# Shaping a nanobody against human histone acetyltransferase HTATIP

Our target, from HTATIP: GSSGSSGGEIIEGCRLPVLRRNQDNEDEWPLAEILSVKDISGRKLFYVHYIDFNRRLDEWVTHERLDLKKIQFPKKEAKTPSGPSSG

Our starting nanobody: DVQLVESGGGLVNPGGSLRLSCAASGRTFEVSAMGWFRQAPGKEREFVVAIDPDGLTEDAVSLEGRFTISRDNAKNTVYLQINSLRPEDTAVYYCASILFGNLEGVDSEKRYDYWGQGTLVTVSS

Structure prediction before any mutation:
Amino acid sequence: GSSGSSGGEIIEGCRLPVLRRNQDNEDEWPLAEILSVKDISGRKLFYVHYIDFNRRLDEWVTHERLDLKKIQFPKKEAKTPSGPSSG
Amino acid sequence: DVQLVESGGGLVNPGGSLRLSCAASGRTFEVSAMGWFRQAPGKEREFVVAIDPDGLTEDAVSLEGRFTISRDNAKNTVYLQINSLRPEDTAVYYCASILFGNLEGVDSEKRYDYWGQGTLVTVSS
């Protein structure tokens, strides 16, 4: 089915800094991986896992919390398979 | 706007069981973390149990596993199963939600964006 734009999509496997507020009420930008993307009520939401954080901190975030200037797209599978992950 | 409506409270005998329900309005339930708090007469409101959008849970250790949370995203509803009821469980039980939330800090009332009005559970002595 057709959708809007196809270029520059944020997809599963992308990594980028994501804004969060820590226990000291300070902003921080830990690197996170996009695990899922949903569209709810016309708004895209991104399920993120903060690299090296406990998975209990995984959460849905909106676009404004993403540092898109530093996005890292997943590598193509041409050279290495996806690593084994049990997560 | 999210509105939360608790139901299922009432008078129960010690040792009994009760299931509370909390219906949420809107389209964001499936990406919300949900929690239950309670407030006994003359006491501060305290955390009972919470569940994130993926079904992971965290409960207050002092409640010894007698309180089980579950969710049904198709019905926009979260449940609290209370077993082995004791007189000290008498309280108003509140449902609360964290929009786009996880389990971080769920024992703090300030974490929650929306609150229901509560449902009273009375355990006879």

Let's begin with the site. The target's strands present a hydrophobic patch of Ile40, Leu45, Tyr47 and Trp60, along with the charged Arg20 and Lys38, and a helical stretch adds Arg55, Arg56 and Leu57. The binder's CDR1 loop lies by target Ile40, CDR2 by Tyr47 and Arg56, and CDR3 reaches from Trp60 to Arg20.

Nothing here is measured in a lab: structures and outcomes alike are computed predictions. Residues are numbered sequentially along each chain. We compare each design with the baseline, the best design so far, beginning with the starting nanobody.

## Arg27 to Ile and Asp54 to Ile

We change binder Arg27 to Ile and Asp54 to Ile, and the modelled interface deteriorates. Arg27, in CDR1, only grazes target Ile40 and Ser41. Asp54, in CDR2, hydrogen-bonds to target Tyr47, which an isoleucine side chain cannot do. The variant has no reliable placement, and either replacement could be responsible.

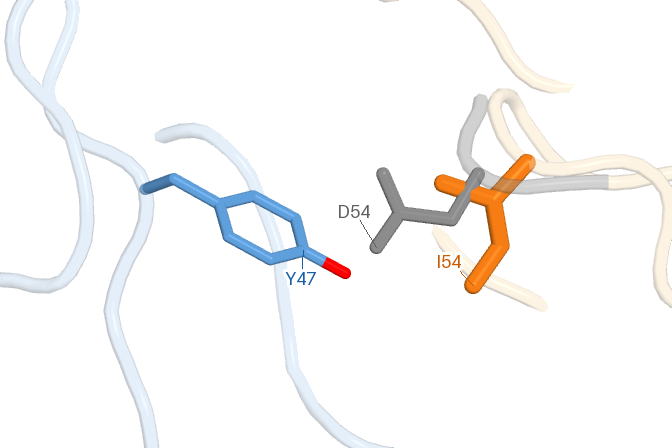
Binder Asp54 to Ile beside target Tyr47, with the old side chain gray, the new one orange and the target's residues blue. These views use one predicted model apiece and draw its polar contacts as dashes; the text counts only contacts that most of the models share.

## Asp54 to Leu

With binder Asp54 to Leu alone, the modelled interface deteriorates sharply. Leucine gives up the hydrogen bond to target Tyr47, and its bulk may fit poorly there. That is an inference, since the new contacts are uncertain.

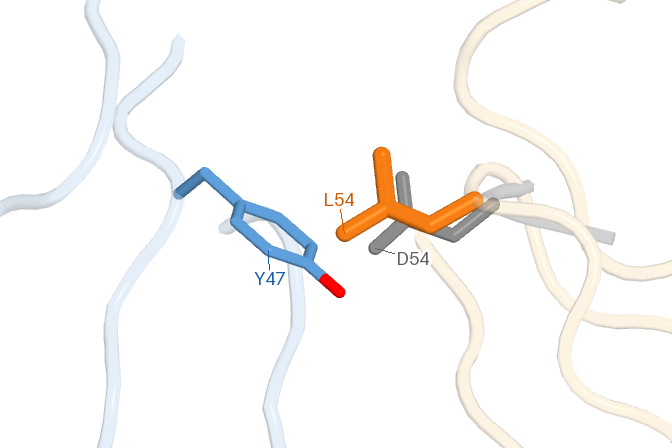
Binder Asp54 to Leu, with target Tyr47.

## Arg27 to Lys and Glu58 to Leu

Next come binder Arg27 to Lys and Glu58 to Leu, and the modelled interface worsens. Lysine keeps the positive charge, while leucine removes a CDR2 salt bridge to target Arg56. That loss is a plausible cause, though we have neither a dependable structure nor a separate test.

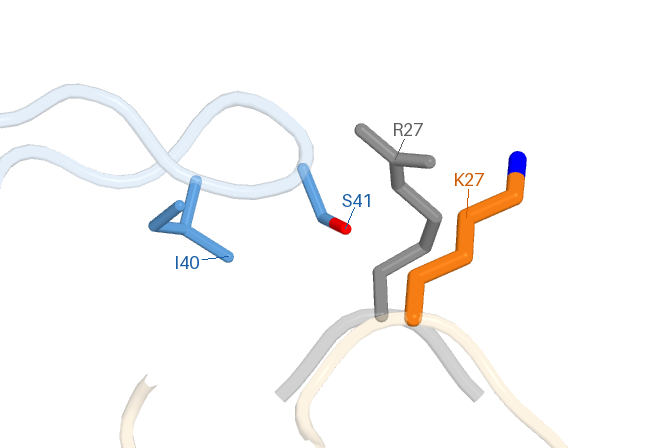
Binder Arg27 to Lys, near target Ile40 and Ser41.

## Thr57 to Arg and Asn102 to Arg

Changing binder Thr57 to Arg and Asn102 to Arg makes the modelled interface much worse. Thr57, in CDR2, has no lasting target contact. Asn102, in CDR3, hydrogen-bonds to the backbone of target Leu57 and rests against Leu57 and Glu59. Arginine may not reproduce that close fit, but its position is unresolved.

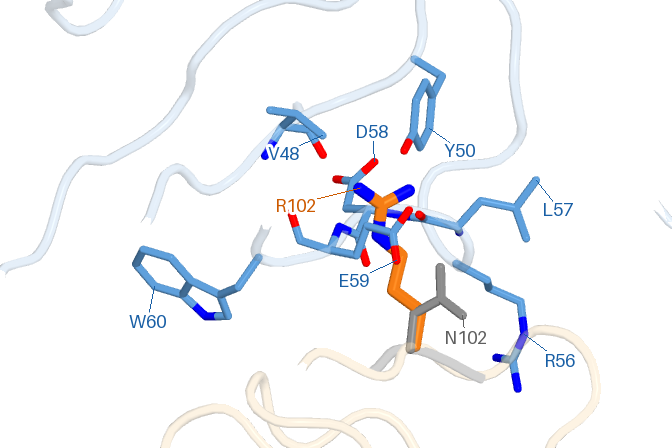
Binder Asn102 to Arg, overlaid on the baseline pose near target Leu57, Asp58 and Glu59.

## Asp54 to Asn and Asn102 to Ile

This design takes binder Asp54 to Asn and Asn102 to Ile, and the modelled interface deteriorates badly. Asparagine at 54 loses the charge but could still bond to target Tyr47, whereas isoleucine's side chain cannot bond to the target backbone. The prediction is too uncertain to show what survives.

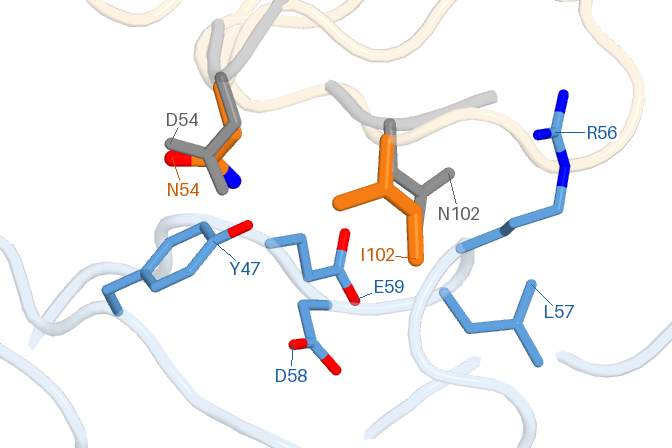
Binder Asp54 to Asn and Asn102 to Ile, overlaid on the baseline pose by target Tyr47, Leu57 and Glu59.

## Arg27 to Gly and Pro53 to Leu

Binder Arg27 to Gly with Pro53 to Leu brings a large deterioration in the modelled interface. Pro53 sits against target Trp60, and its rigid ring may also shape CDR2. Both replacements could loosen their loops, although no trustworthy arrangement emerges to confirm this.

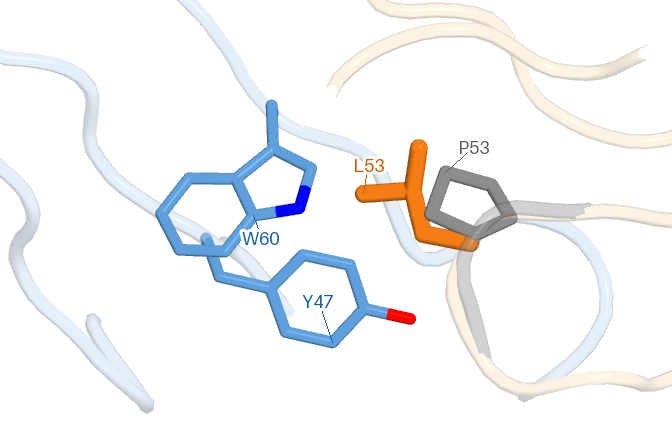
Binder Pro53 to Leu, overlaid on the baseline pose beside target Tyr47 and Trp60.

## Phe100 to Trp

When we change binder Phe100 to Trp, the modelled interface deteriorates. Phe100, in CDR3, lies against target Leu45, Trp60 and Thr62. We cannot place the new ring reliably, but it may be too large for this patch.

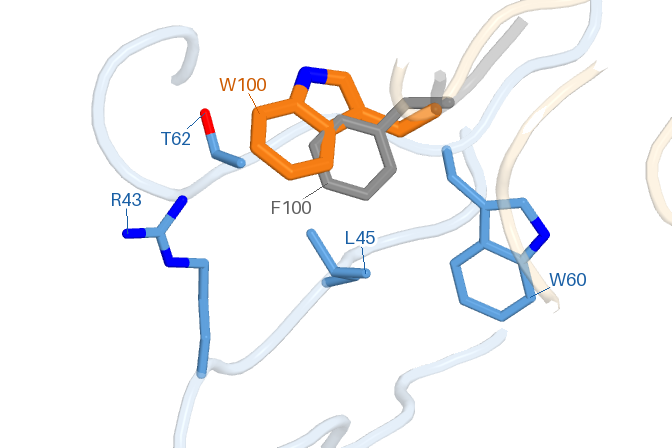
Binder Phe100 to Trp, among target Arg43, Leu45, Trp60 and Thr62.

## Leu103 to Tyr

After binder Leu103 to Tyr, the modelled interface is far poorer. This CDR3 leucine only brushes target Arg56, and the variant's placement is unclear, so the contacts don't explain the loss.

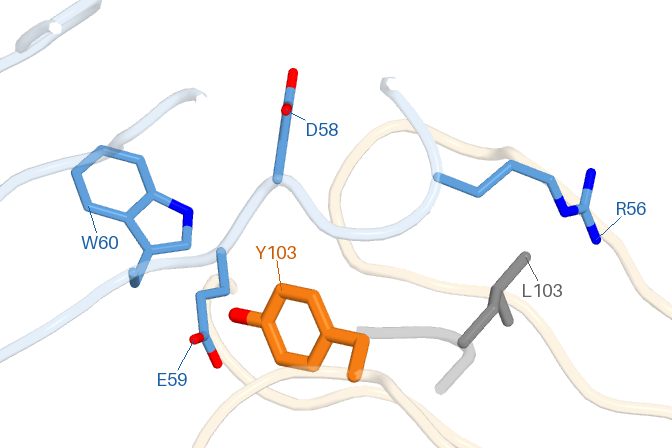
Binder Leu103 to Tyr, overlaid on the baseline pose near target Arg56, Asp58, Glu59 and Trp60.

## Glu30 to Arg

Now we take binder Glu30 to Arg, and the modelled interface deteriorates steeply. Glu30, in CDR1, forms a salt bridge with target Lys38 and leans on Ile40. Reversing the charge probably turns attraction into repulsion, though the new geometry is undetermined.

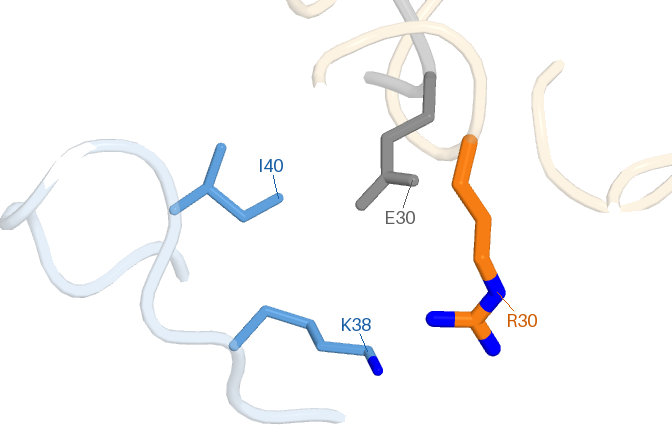
Binder Glu30 to Arg, with target Lys38 and Ile40.

## Arg27 to Phe and Leu103 to Gln

Pairing binder Arg27 to Phe with Leu103 to Gln greatly worsens the modelled interface. Both original residues touch the target only lightly, and no dependable complex is predicted, so the cause remains open.

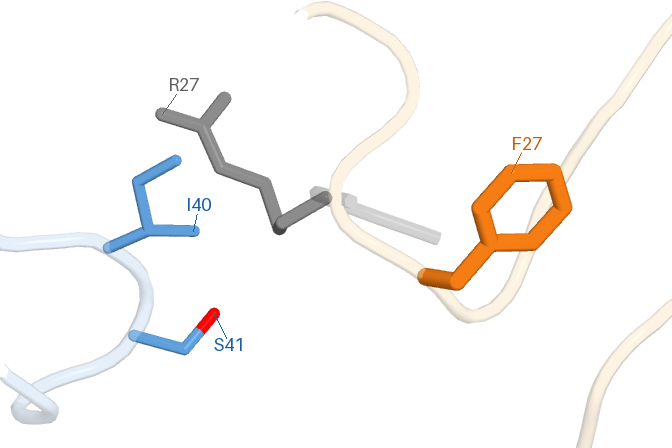
Binder Arg27 to Phe, overlaid on the baseline pose by target Ile40 and Ser41.

## Asn102 to Val and Leu103 to Trp

With binder Asn102 to Val and Leu103 to Trp, the modelled interface deteriorates severely. Valine lacks asparagine's amide for bonding to target Leu57, and tryptophan adds bulk by target Arg56. Either might disturb CDR3, but we have no reliable new contacts to inspect.

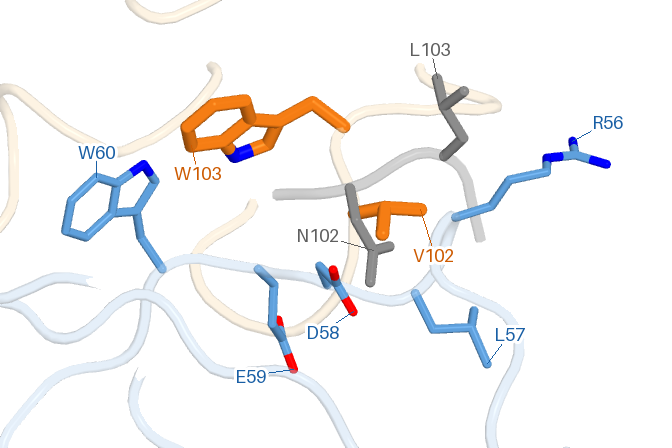
Binder Asn102 to Val and Leu103 to Trp, along target Arg56 through Trp60.

## Arg27 to Asp and Gly105 to Asn

We change binder Arg27 to Asp and Gly105 to Asn, and the modelled interface improves. Where arginine only skimmed the surface, Asp27 settles against target Ile40 and hydrogen-bonds to Ser41. Position 105, in CDR3, makes no persistent contact before or after. The contacts point to Asp27, but the replacements are not tested separately. Both enter the baseline.

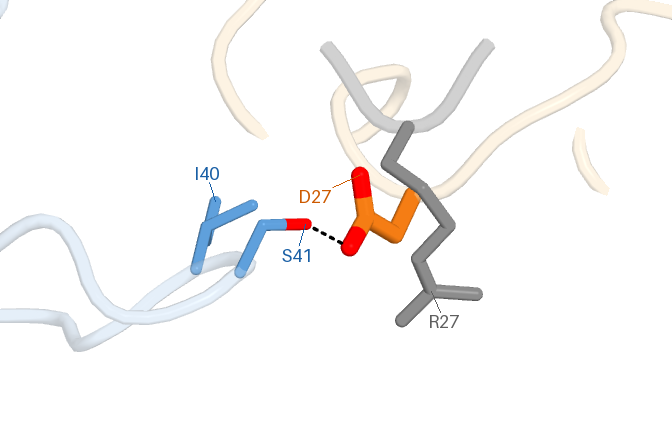
Binder Arg27 to Asp, beside target Ile40 and Ser41.

## Val31 to Leu and Asn102 to Arg

On this new baseline, binder Val31 to Leu and Asn102 to Arg make the modelled interface deteriorate heavily. Val31, in CDR1, nestles among target Lys38, Ile40, Leu45 and Trp60. Leucine may crowd that space, and arginine may disrupt the bond to target Leu57. Without a settled structure, both remain guesses.

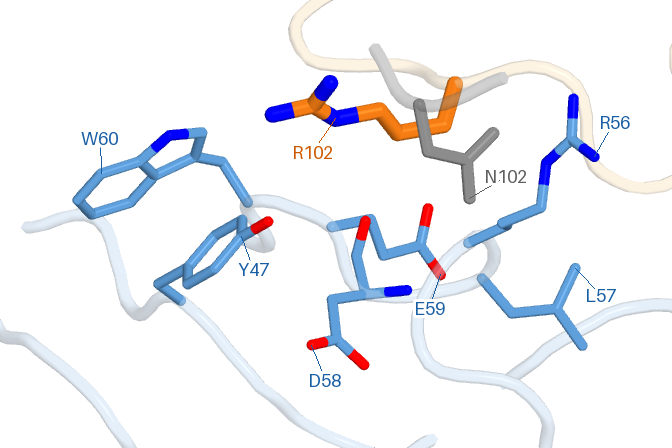
Binder Asn102 to Arg, with target Tyr47 and Arg56 through Trp60.

## Asp54 to Met and Asn102 to Tyr

Binder Asp54 to Met plus Asn102 to Tyr leaves the modelled interface far worse. Larger side chains displace the short polar ones that bond to target Tyr47 and Leu57. They may fit poorly, though the variant cannot be positioned with confidence.

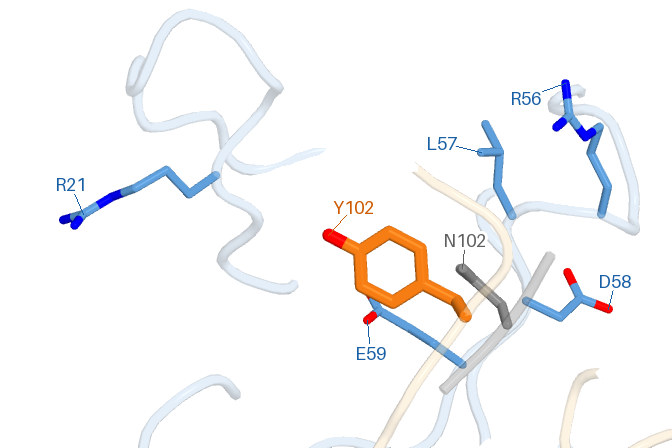
Binder Asn102 to Tyr, near target Arg21 and Arg56 through Glu59.

## Phe100 to Leu

When we change binder Phe100 to Leu, the modelled interface improves greatly. Leucine keeps the contacts with target Leu45 and Trp60 and drops the one with Thr62. Elsewhere, binder Leu56 comes to rest on target Arg55. Since tryptophan does worse here, a smaller, nonaromatic side chain may let the nanobody seat better. Leu100 joins the baseline.

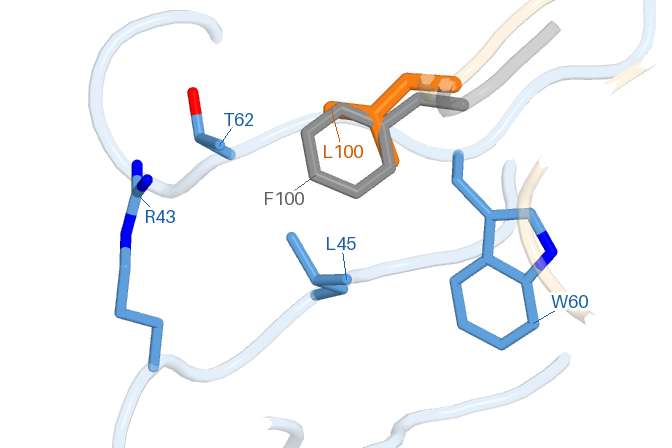
Binder Phe100 to Leu, among target Arg43, Leu45, Trp60 and Thr62.

## Glu30 to Asp and Asp52 to Ser

With binder Glu30 to Asp and Asp52 to Ser, the modelled interface improves. Asp30 keeps the salt bridge to target Lys38 without glutamate's packing, and Ser52, in CDR2, loses a faint contact with target Tyr47. Binder Asp54 now lies near target Asp58, a like charge. These contacts don't readily explain the gain, but both replacements carry forward.

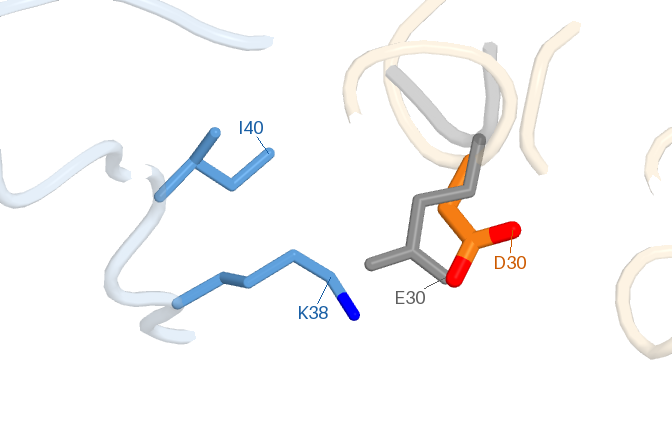
Binder Glu30 to Asp, with target Lys38 and Ile40.

## Asp54 to Pro and Leu100 to Met

Changing binder Asp54 to Pro and Leu100 to Met leaves the modelled interface essentially unchanged. Proline still rests on target Tyr47. It loses the hydrogen bond and the salt bridge that Asp54 now makes with target Arg55, but also escapes the like charge of target Asp58. Methionine touches target Leu45 and Trp60 and regains Thr62. Gains and losses may cancel, and the baseline stays.

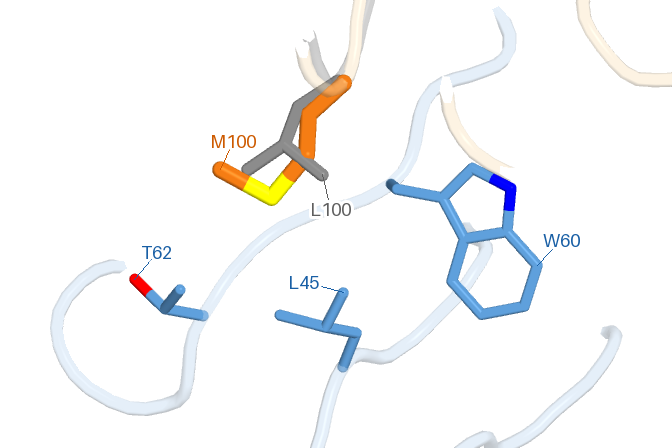
Binder Leu100 to Met, with target Leu45, Trp60 and Thr62.

## What this target wants from a binder

The best design carries Arg27 to Asp, Glu30 to Asp, Asp52 to Ser, Phe100 to Leu and Gly105 to Asn. Its interface is confidently predicted and far better than the starting one.

Its sequence: DVQLVESGGGLVNPGGSLRLSCAASGDTFDVSAMGWFRQAPGKEREFVVAISPDGLTEDAVSLEGRFTISRDNAKNTVYLQINSLRPEDTAVYYCASILLGNLENVDSEKRYDYWGQGTLVTVSS

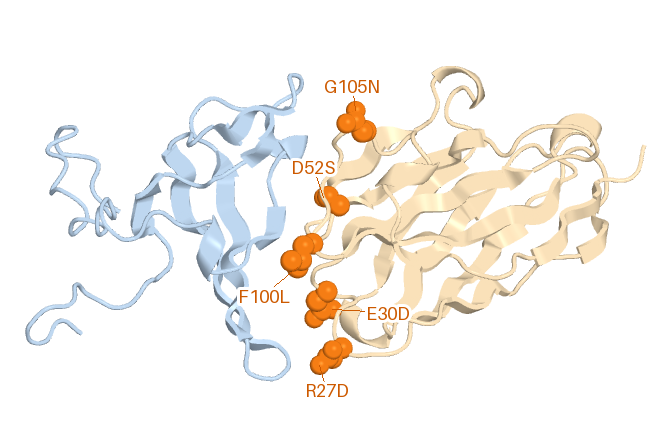
The whole final complex, with the target pale blue, the binder pale orange and side chains that differ from the start as orange spheres.

The predictions favor a compact hydrophobic centre, with binder Val31, Pro53 and Leu100 gathered on target Trp60. Position 100 is the clearest lesson: leucine beats phenylalanine, which beats tryptophan, and methionine appears tolerated alongside Pro54.

Around that centre, they favor acidic binder residues facing the target's positive charges: Asp30 with Lys38, Asp54 with Arg55, Glu58 with Arg56, and the untested Glu104 with Arg20. Short polar side chains add hydrogen bonds, from binder Asp27 to target Ser41 and from binder Asn102 to the backbone of target Leu57. In the final complex, binder Leu103 lies against target Arg56 and bonds to it through its own backbone.

The predictions argue against arginine at binder position 30, leucine at 54, tryptophan at 100 and tyrosine at 103. Every design replacing Asn102 also fares far worse, though always with a second replacement, so keeping that asparagine is the cautious choice.